# Tuning a minibinder against a bacterial STAS/SEC14 domain-containing protein

The target, a bacterial STAS/SEC14 domain-containing protein: MPSFILTPVEKGILRCHHSGPFTPEDIQALTAFFREYTGKLLIDLSGSEPSECLRHIKHLRPIMPVAAIFGADLDPKLLEIDKSYYASEVRWFKTEQEALDWLRNF

The starting design, an 85-residue minibinder: SSSEAERELERLFAEFLEVVARSEGGEELVRAIKEFYRKLKEKYDVSAAKVLLMYMVKQAKQAAKSGNPESIDRALREVIRENLQ

Predicted complex (target, then binder):
């Protein structure tokens, strides 16, 4: 079973749902996907370990497209400080609907 | 809406896996991957279609039991290279 599932939400928005630990294979695949994708990402981290999620998102952030993340209980202030170093916008939300609403209006 | 799009992708993915499992590799496999890329481009934007194709191939390689994962990977690289221009 794959540790992440990639599905379309609507034109211009892909959903990536990851549960469980990030493997090196997952990071490698996500890196390749993010380099090719120019749309918006809805990232669902429900079921993932919060501190591991932050570490891996921070590593991937320089190549991420515009993304809204939900499902992990992380301090969004830490992510806002991190994003100030990059042109792309990556933001954390409490709910899927809030994340999706933000993406649709970006 | 999103559940309908998910069901459509699931149907395309199941069809893709069946075609890949029956493929003998080489040009036949390249043509199959190109056909599914075309179908994805008709439904989504180009960058989404490319990423979804890469994802489908990754899943097909994991599902292959006695297949040749390297031939699947080689075919994908050829299709992707043709569309980087």
């Amino acid at each position: 079973m794959p540790s992440f599932i990639l599905t379309p939400v609507e034109k211009g928005i892909l959903r990536c749902h990851h549960s469980g630990p990030f493997t090196p294979e997952d990071i490698q695949a996500l890196t390749a996907f993010f380099r090719e994708y120019t749309g918006k990402l809805l990232i669902d981290l429900s079921g993932s370990e919060p501190s591991e999620c932050l570490r891996h998102i921070k590593h991937l952030r320089p190549i991420m497209p515009v993304a809204a993340i939900f499902g992990a209980d992380l301090d969004p202030k830490l992510l806002e400080i991190d994003k100030s170093y990059y042109a792309s916008e990556v933001r954390w939300f409490k709910t899927e609907q809030e994340a999706l609403d933000w993406l649709r209006n970006f | 809406s999103s559940s309908e799009a998910e069901r459509e992708l699931e149907r395309l993915f199941a069809e893709f896996l069946e075609v890949v499992a029956r493929s003998e590799g080489g040009e036949e496999l390249v043509r199959a991957i190109k056909e599914f890329y075309r179908k994805l481009k008709e439904k989504y934007d180009v960058s989404a279609a490319k990423v979804l194709l890469m994802y489908m191939v990754k899943q097909a390689k994991q599902a292959a039991k006695s297949g040749n994962p390297e031939s699947i990977d080689r075919a994908l690289r050829e299709v992707i290279r043709e569309n980087l221009q």

The target site is a hydrophobic patch between strand residues Phe4, Leu6 and Leu14 and a helix carrying Ala29, Ala32 and Phe33, with Glu36, Tyr37 and Thr38 along one edge. The binder lays its third helix across this patch. All structures and binding changes here come from computation rather than laboratory measurement.

## p.Ser47Met + p.Gln62Lys

Does this pair improve recognition of the target?

Result: No, predicted recognition worsens sharply. Binder Ser47 originally hydrogen-bonds to target Thr38, which methionine's side chain cannot do in the same way. That may be the cost, but the mutant has no reliable pose to inspect.

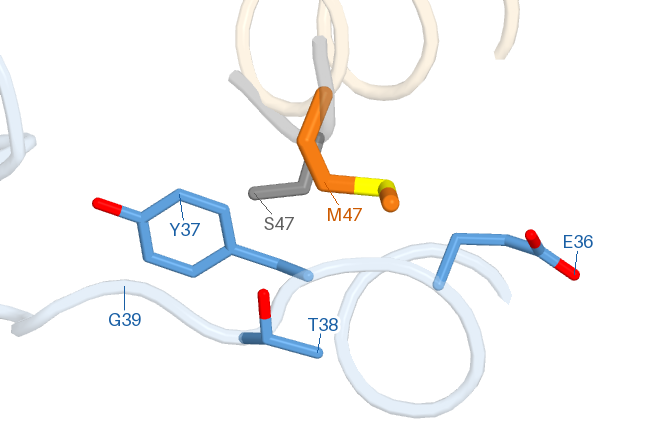
p.Ser47Met beside target Glu36, Tyr37 and Thr38, with the old side chain gray, the new one orange and target residues blue. Dashes in these pictures mark polar contacts in a single prediction; the text counts only contacts that most of the models share.

## p.Lys50Arg + p.Gln59Ser

Is this mutant a poorer binder than the starting design?

Result: No, it is predicted to be about equivalent, and the start stays. Arginine preserves lysine's positive charge and its salt bridge to target Glu36. The shorter Ser59 lets go of target Pro2, with no evident net penalty.

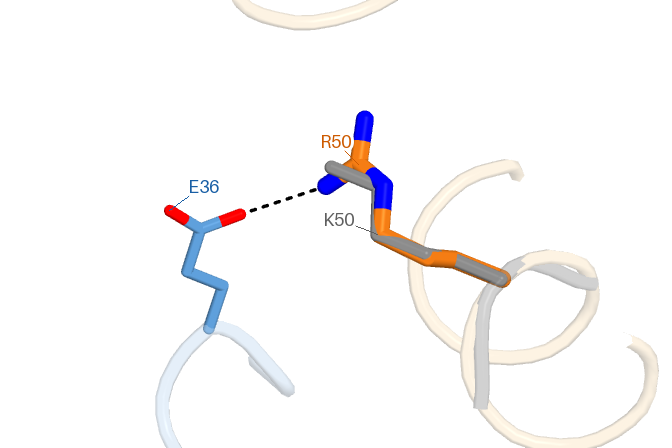
p.Lys50Arg beside target Glu36.

## p.Ala48Pro + p.Gln59Asp

Do these mutations give the target a stronger partner?

Result: No, a far weaker one is predicted. Binder Ala48 and Gln59 originally rest on target Leu14 and Pro2, respectively. The mutant cannot be placed with confidence; proline may distort the third helix, or aspartate may suit its nonpolar neighbor poorly.

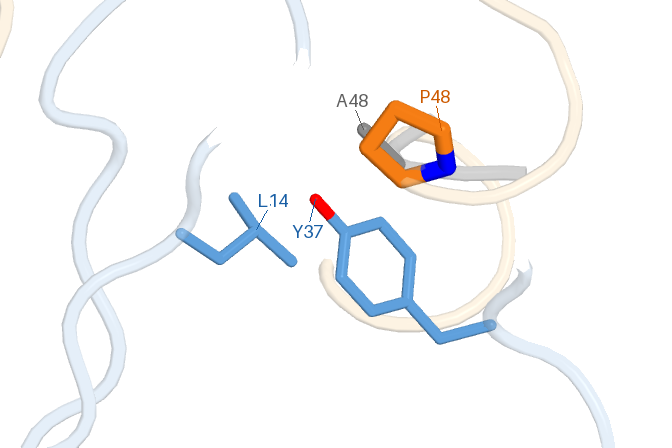
p.Ala48Pro, overlaid on the earlier pose, near target Leu14 and Tyr37.

## p.Ser47Glu + p.Met54Leu

Does this mutant bind more tightly than the start?

Result: No, it is expected to bind less tightly. Binder Glu47 loses serine's hydrogen bonds to target Thr38. Where flexible Met54 lies against target Ala32, Phe33 and Glu36, branched leucine only grazes Glu36. Either loss could matter.

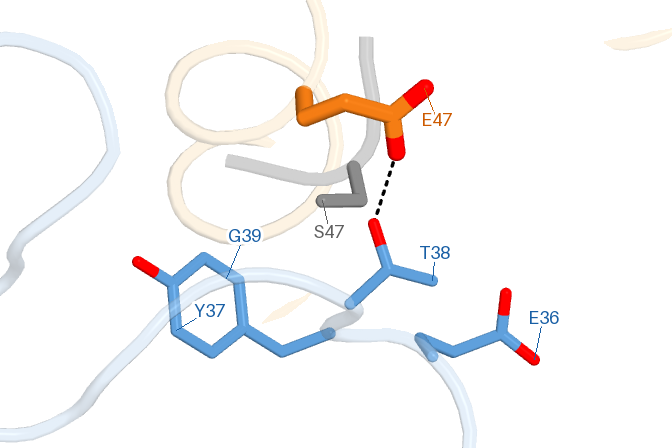
p.Ser47Glu near target Tyr37 and Thr38.

## p.Gly26Leu + p.Ser47Asp + p.Val51Ser + p.Leu84Glu

Does this combination favor or disfavor binding?

Result: It strongly disfavors predicted binding. It replaces both the binder's hydrogen-bonding Ser47 and its Val51, which nestles among target Leu14, Phe33, Glu36 and Tyr37. With four mutations and no dependable pose, the cause remains open.

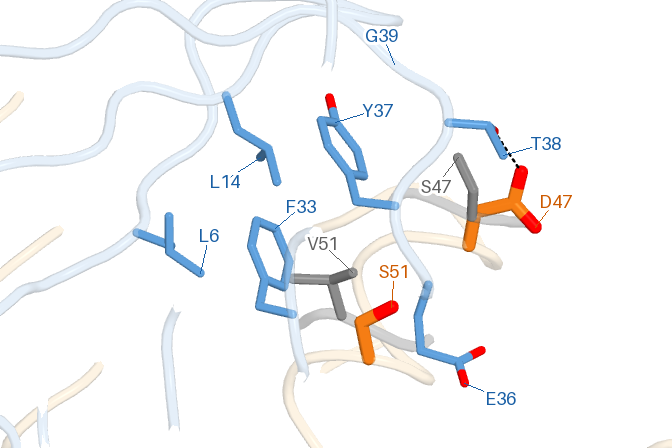
p.Val51Ser and p.Ser47Asp near target Leu14, Phe33, Tyr37 and Thr38.

## p.Ala48Tyr + p.Val51His

Do these mutations confer better recognition?

Result: No, modelled recognition is much worse. The binder's small Ala48 and Val51 both sit against target Leu14. Two rings may overcrowd that space, although the mutant's placement is too uncertain to tell.

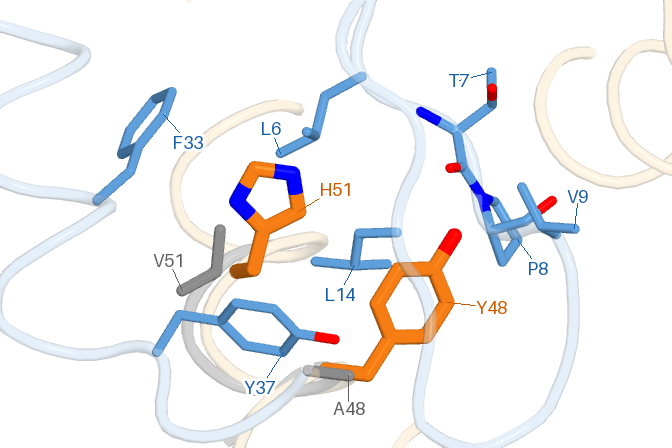
p.Val51His and p.Ala48Tyr, overlaid on the earlier pose, near target Leu14, Phe33 and Tyr37.

## p.Ala48Glu + p.Met54Phe + p.Tyr55His + p.Leu84Phe

Is this a poorer binder than the start?

Result: Yes, it is predicted to be poorer. Binder Glu48 gains a hydrogen bond to the backbone of target Gly12, but positions 54 and 55 both lose their hold on target Phe33. Thinner hydrophobic packing plausibly outweighs the gain.

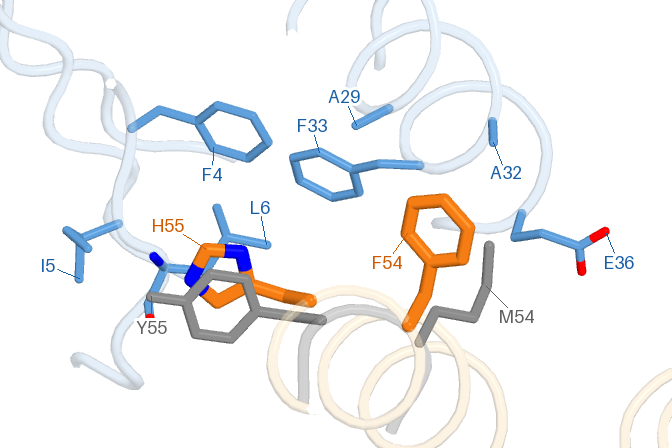
p.Tyr55His and p.Met54Phe facing target Phe4, Leu6 and Phe33.

## p.Phe13Asn + p.Ala48Asp

Does this pair make a stronger partner for the target?

Result: Yes, a stronger one is predicted, and it becomes the best design so far. Binder Asp48 trades alanine's contact with target Leu14 for hydrogen bonds to target Tyr37 and the Gly12 backbone, groups that can donate to a carboxylate. Binder Lys58 also gains a salt bridge to target Asp26. Position 13 makes no lasting contact, so Asp48 is the likelier contributor, though it is not tested alone.

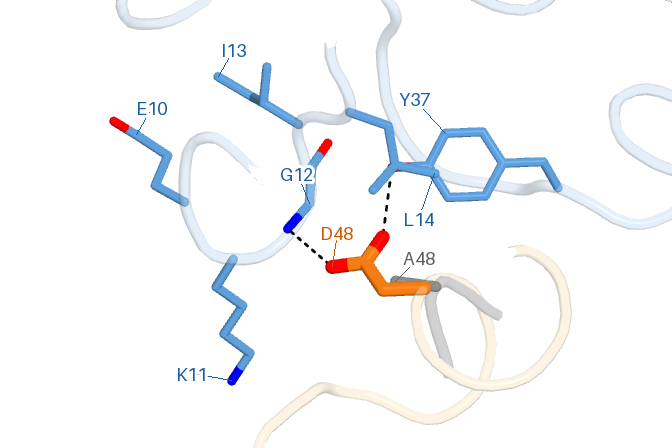
p.Ala48Asp near target Gly12, Leu14 and Tyr37.

## p.Tyr55Leu + p.Gln62Tyr

Does this mutant bind more tightly than the best design so far?

Result: No, about as tightly in the prediction, so it is not kept. Binder Leu55 still covers target Phe4, Leu6 and Phe33 but loses tyrosine's hydrogen bond to the Leu6 backbone. The pose shifts and binder Tyr62 reaches target Glu25, Gln28 and Ala29, perhaps compensating.

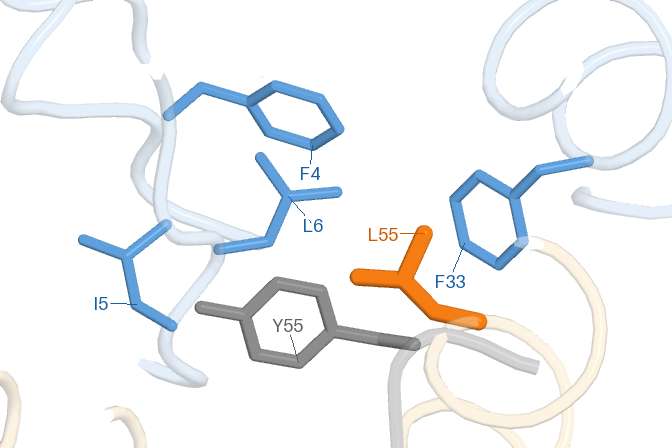
p.Tyr55Leu facing target Phe4, Leu6 and Phe33.

## p.Ser47Leu + p.Gln62His

Do these mutations help or hinder binding?

Result: They hinder predicted binding. Binder Leu47 lacks serine's hydroxyl and loses the hydrogen bonds to target Thr38. That seems the likelier cause, since position 62 only brushes the target before and after.

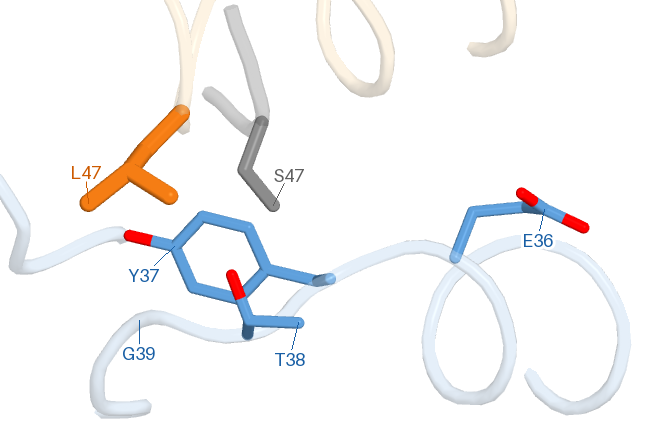
p.Ser47Leu near target Tyr37 and Thr38.

## p.Ala5Gln + p.Lys58Phe

Does this pair improve recognition?

Result: Yes, computed recognition improves, and both mutations carry forward. Binder Phe58 gives up the salt bridge to target Asp26, keeps Phe4 and Ala29, and adds Pro2, Glu25 and Phe33. An aromatic ring probably suits this largely nonpolar surface better than lysine. Binder position 5 still just grazes target Pro8.

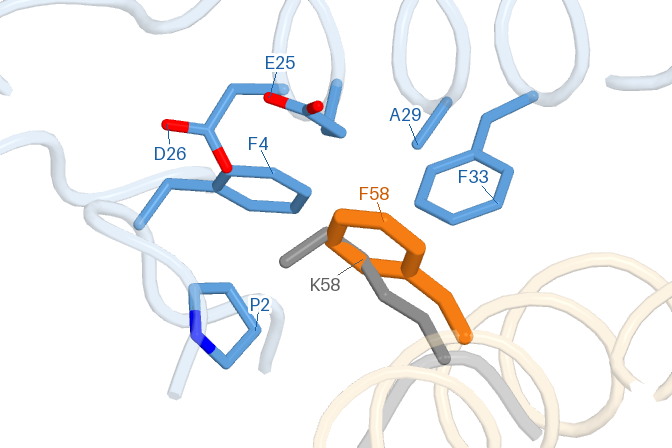
p.Lys58Phe among target Pro2, Phe4, Ala29 and Phe33.

## p.Met54Ile + p.Gln62Met

Is this mutant a poorer binder than the best design so far?

Result: Yes, far poorer by prediction, with no trustworthy pose. Beta-branched isoleucine may fail to reproduce methionine's fit against target Ala32, Phe33 and Glu36. The mutant also removes binder Gln62, which by now hydrogen-bonds to the backbone of target Met1.

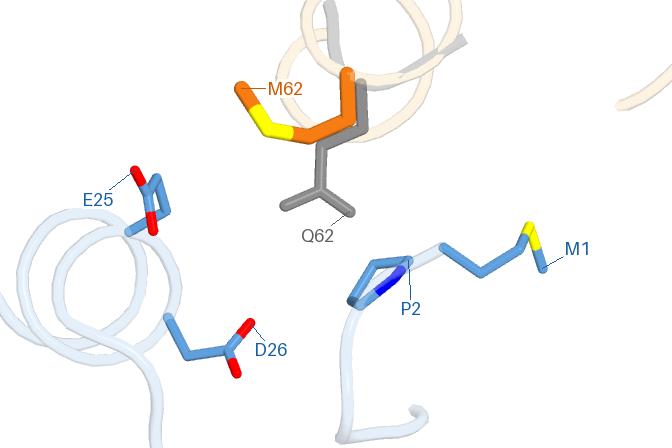
p.Gln62Met, overlaid on the earlier pose, near target Met1 and Pro2.

## p.Gln5Leu + p.Leu52Ile

Does the target gain a stronger partner here?

Result: No, a much weaker one is predicted. Binder Ile52 touches target Leu14 as leucine does, and position 5 stays marginal. The contacts do not explain the drop.

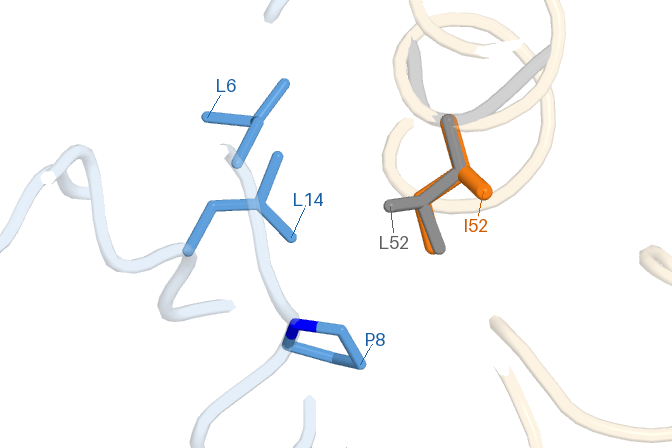
p.Leu52Ile near target Leu6, Pro8 and Leu14.

## p.Glu6Ile + p.Tyr55Glu

Does this mutant hold the target more tightly?

Result: No, less tightly in the model. Binder position 6 keeps its contact with target Thr7. Binder Glu55 hydrogen-bonds to the backbone of target Leu6 but loses Phe4, and a charge is probably a poor substitute for a ring on this hydrophobic patch.

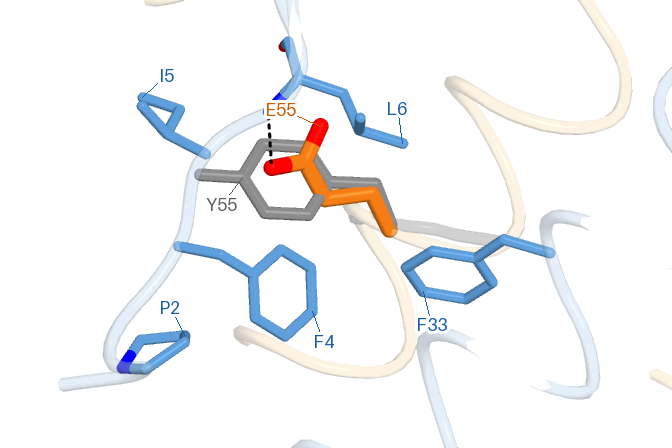
p.Tyr55Glu facing target Phe4, Leu6 and Phe33.

## p.Val51Ser + p.Gln62Ala

Does this pair favor or disfavor binding?

Result: It favors predicted binding, and both mutations are kept. Binder Ser51 retains target Phe33 and Tyr37 while releasing Leu14 and Glu36, and position 62 moves from target Met1 and Pro2 to Glu25 and Gln28. The pose shifts: binder Ser47 loses its bond to the target Thr38 backbone, while binder Glu6 gains a salt bridge to target Arg15 and a hydrogen bond to His17.

Smaller side chains may permit this new seating. Since p.Val51Ser also appears in an earlier mutant that fares far worse, its accompanying mutations seem to matter.

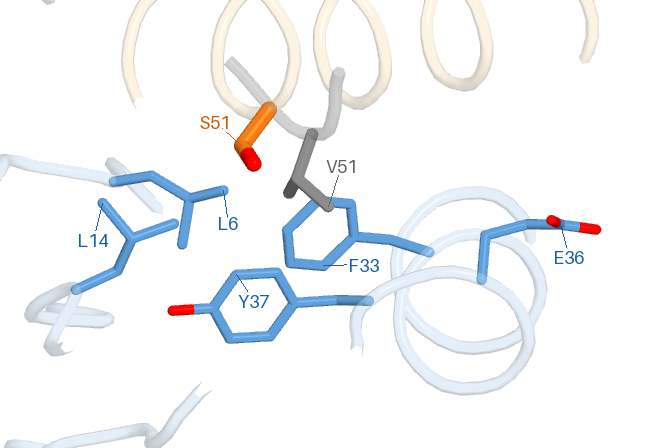
p.Val51Ser near target Leu14, Phe33 and Tyr37.

## p.Phe58Pro + p.Ala62Ile

Do these mutations confer better recognition?

Result: No, predicted recognition worsens. Binder Pro58 loses the ring's contacts with target Phe33 and Glu36, and Ile62 loses target Gln28. Binder Ser51 and Met54 also leave Phe33, consistent with proline disturbing the helix.

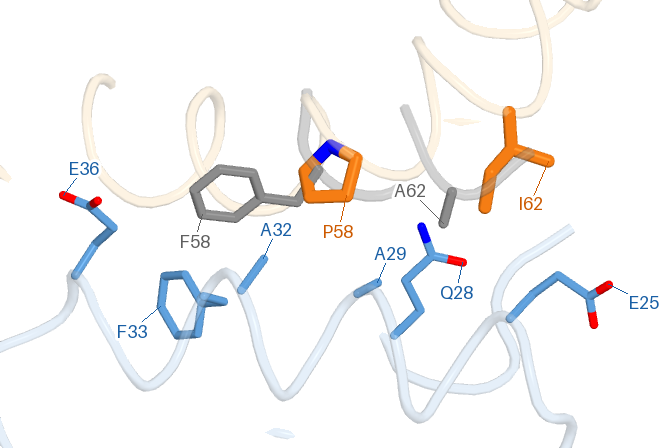
p.Phe58Pro and p.Ala62Ile along target Glu25, Gln28, Ala29 and Phe33.

## p.Ser2Leu + p.Ser23Ala + p.Arg31Glu + p.Ala63Arg

Is this a poorer binder than the best design so far?

Result: No, it is predicted to be better, and all four mutations stay. Where alanine hardly reaches target Glu25, binder Arg63 lies against it and forms a salt bridge with target Asp26. Binder Leu2 adds a hydrophobic contact with target Ile5. Both may help, while binder positions 23 and 31 make no stable contact.

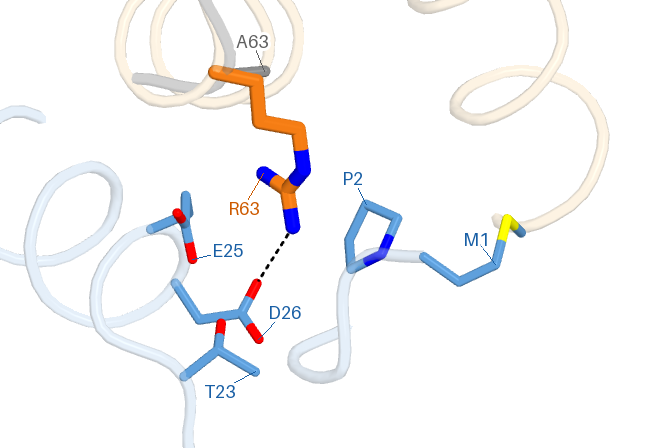
p.Ala63Arg beside target Glu25 and Asp26.

## p.Glu10Gln + p.Ala32Val

Does this pair give the target a stronger partner?

Result: No, a roughly equivalent one is predicted, and it is not adopted. Binder Gln10 rests on target Met1 and Ile5 just as glutamate does, suggesting that the charge matters little. Binder Val32 stays off the interface.

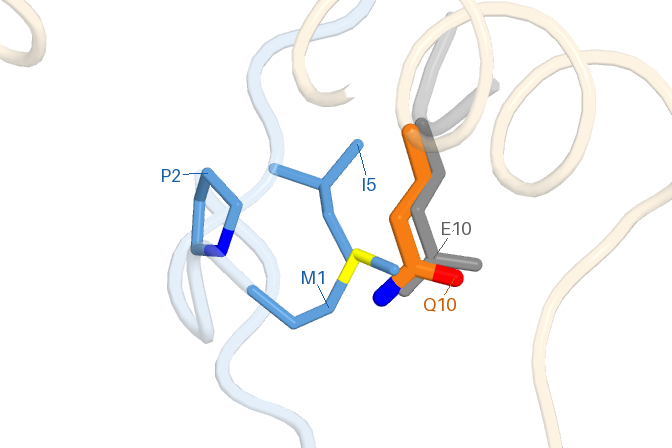
p.Glu10Gln near target Met1, Pro2 and Ile5.

## The final design

The overall best is the mutant that adds p.Ser2Leu + p.Ser23Ala + p.Arg31Glu + p.Ala63Arg to the earlier p.Phe13Asn + p.Ala48Asp, p.Ala5Gln + p.Lys58Phe and p.Val51Ser + p.Gln62Ala. Its predicted binding is far better than the start's, and its interface is modelled with confidence.

Its sequence: SLSEQERELERLNAEFLEVVARAEGGEELVEAIKEFYRKLKEKYDVSDAKSLLMYMVFQAKARAKSGNPESIDRALREVIRENLQ

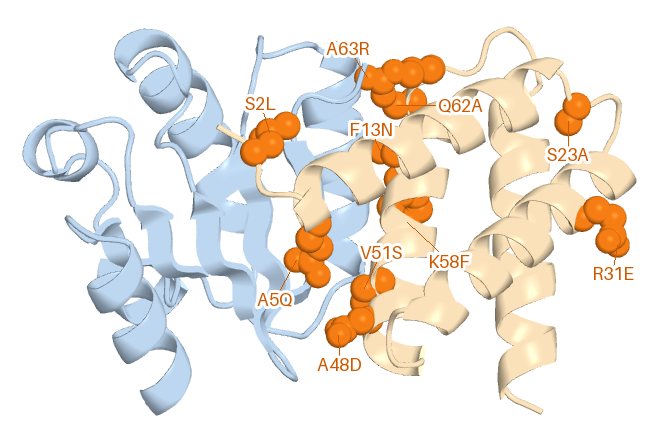
The final complex, with the target pale blue, the binder pale orange and side chains that differ from the start as orange spheres.

## What this target wants

No mutation is tested alone, so these preferences are inferences. The predictions favor a hydrophobic center on the binder's third helix, with Met54, Tyr55 and Phe58 gathered around target Phe33. Position 54 does best as flexible methionine, 55 as tyrosine or nonpolar leucine, and 58 as an aromatic ring. Nearby, binder Leu52 covers target Leu6 and Pro8, and small residues at binder positions 51 and 62 work well together.

Around that center, the predictions favor complementary charges: binder Glu6 against target Arg15, and binder Arg63 against target Asp26. Nonpolar Leu2 extends the binder's reach along the target strand at Ile5. Aspartate at binder position 48 accompanies a gain, though in the final pose it rests on target Pro8 without its earlier hydrogen bonds.

The predictions disfavor proline in the third helix, rings at 48 and 51 together, histidine or glutamate at 55, and possibly isoleucine at 52. Every mutant replacing binder Met54 fares worse. So does every mutant replacing binder Ser47, all tried while that serine still hydrogen-bonds to target Thr38.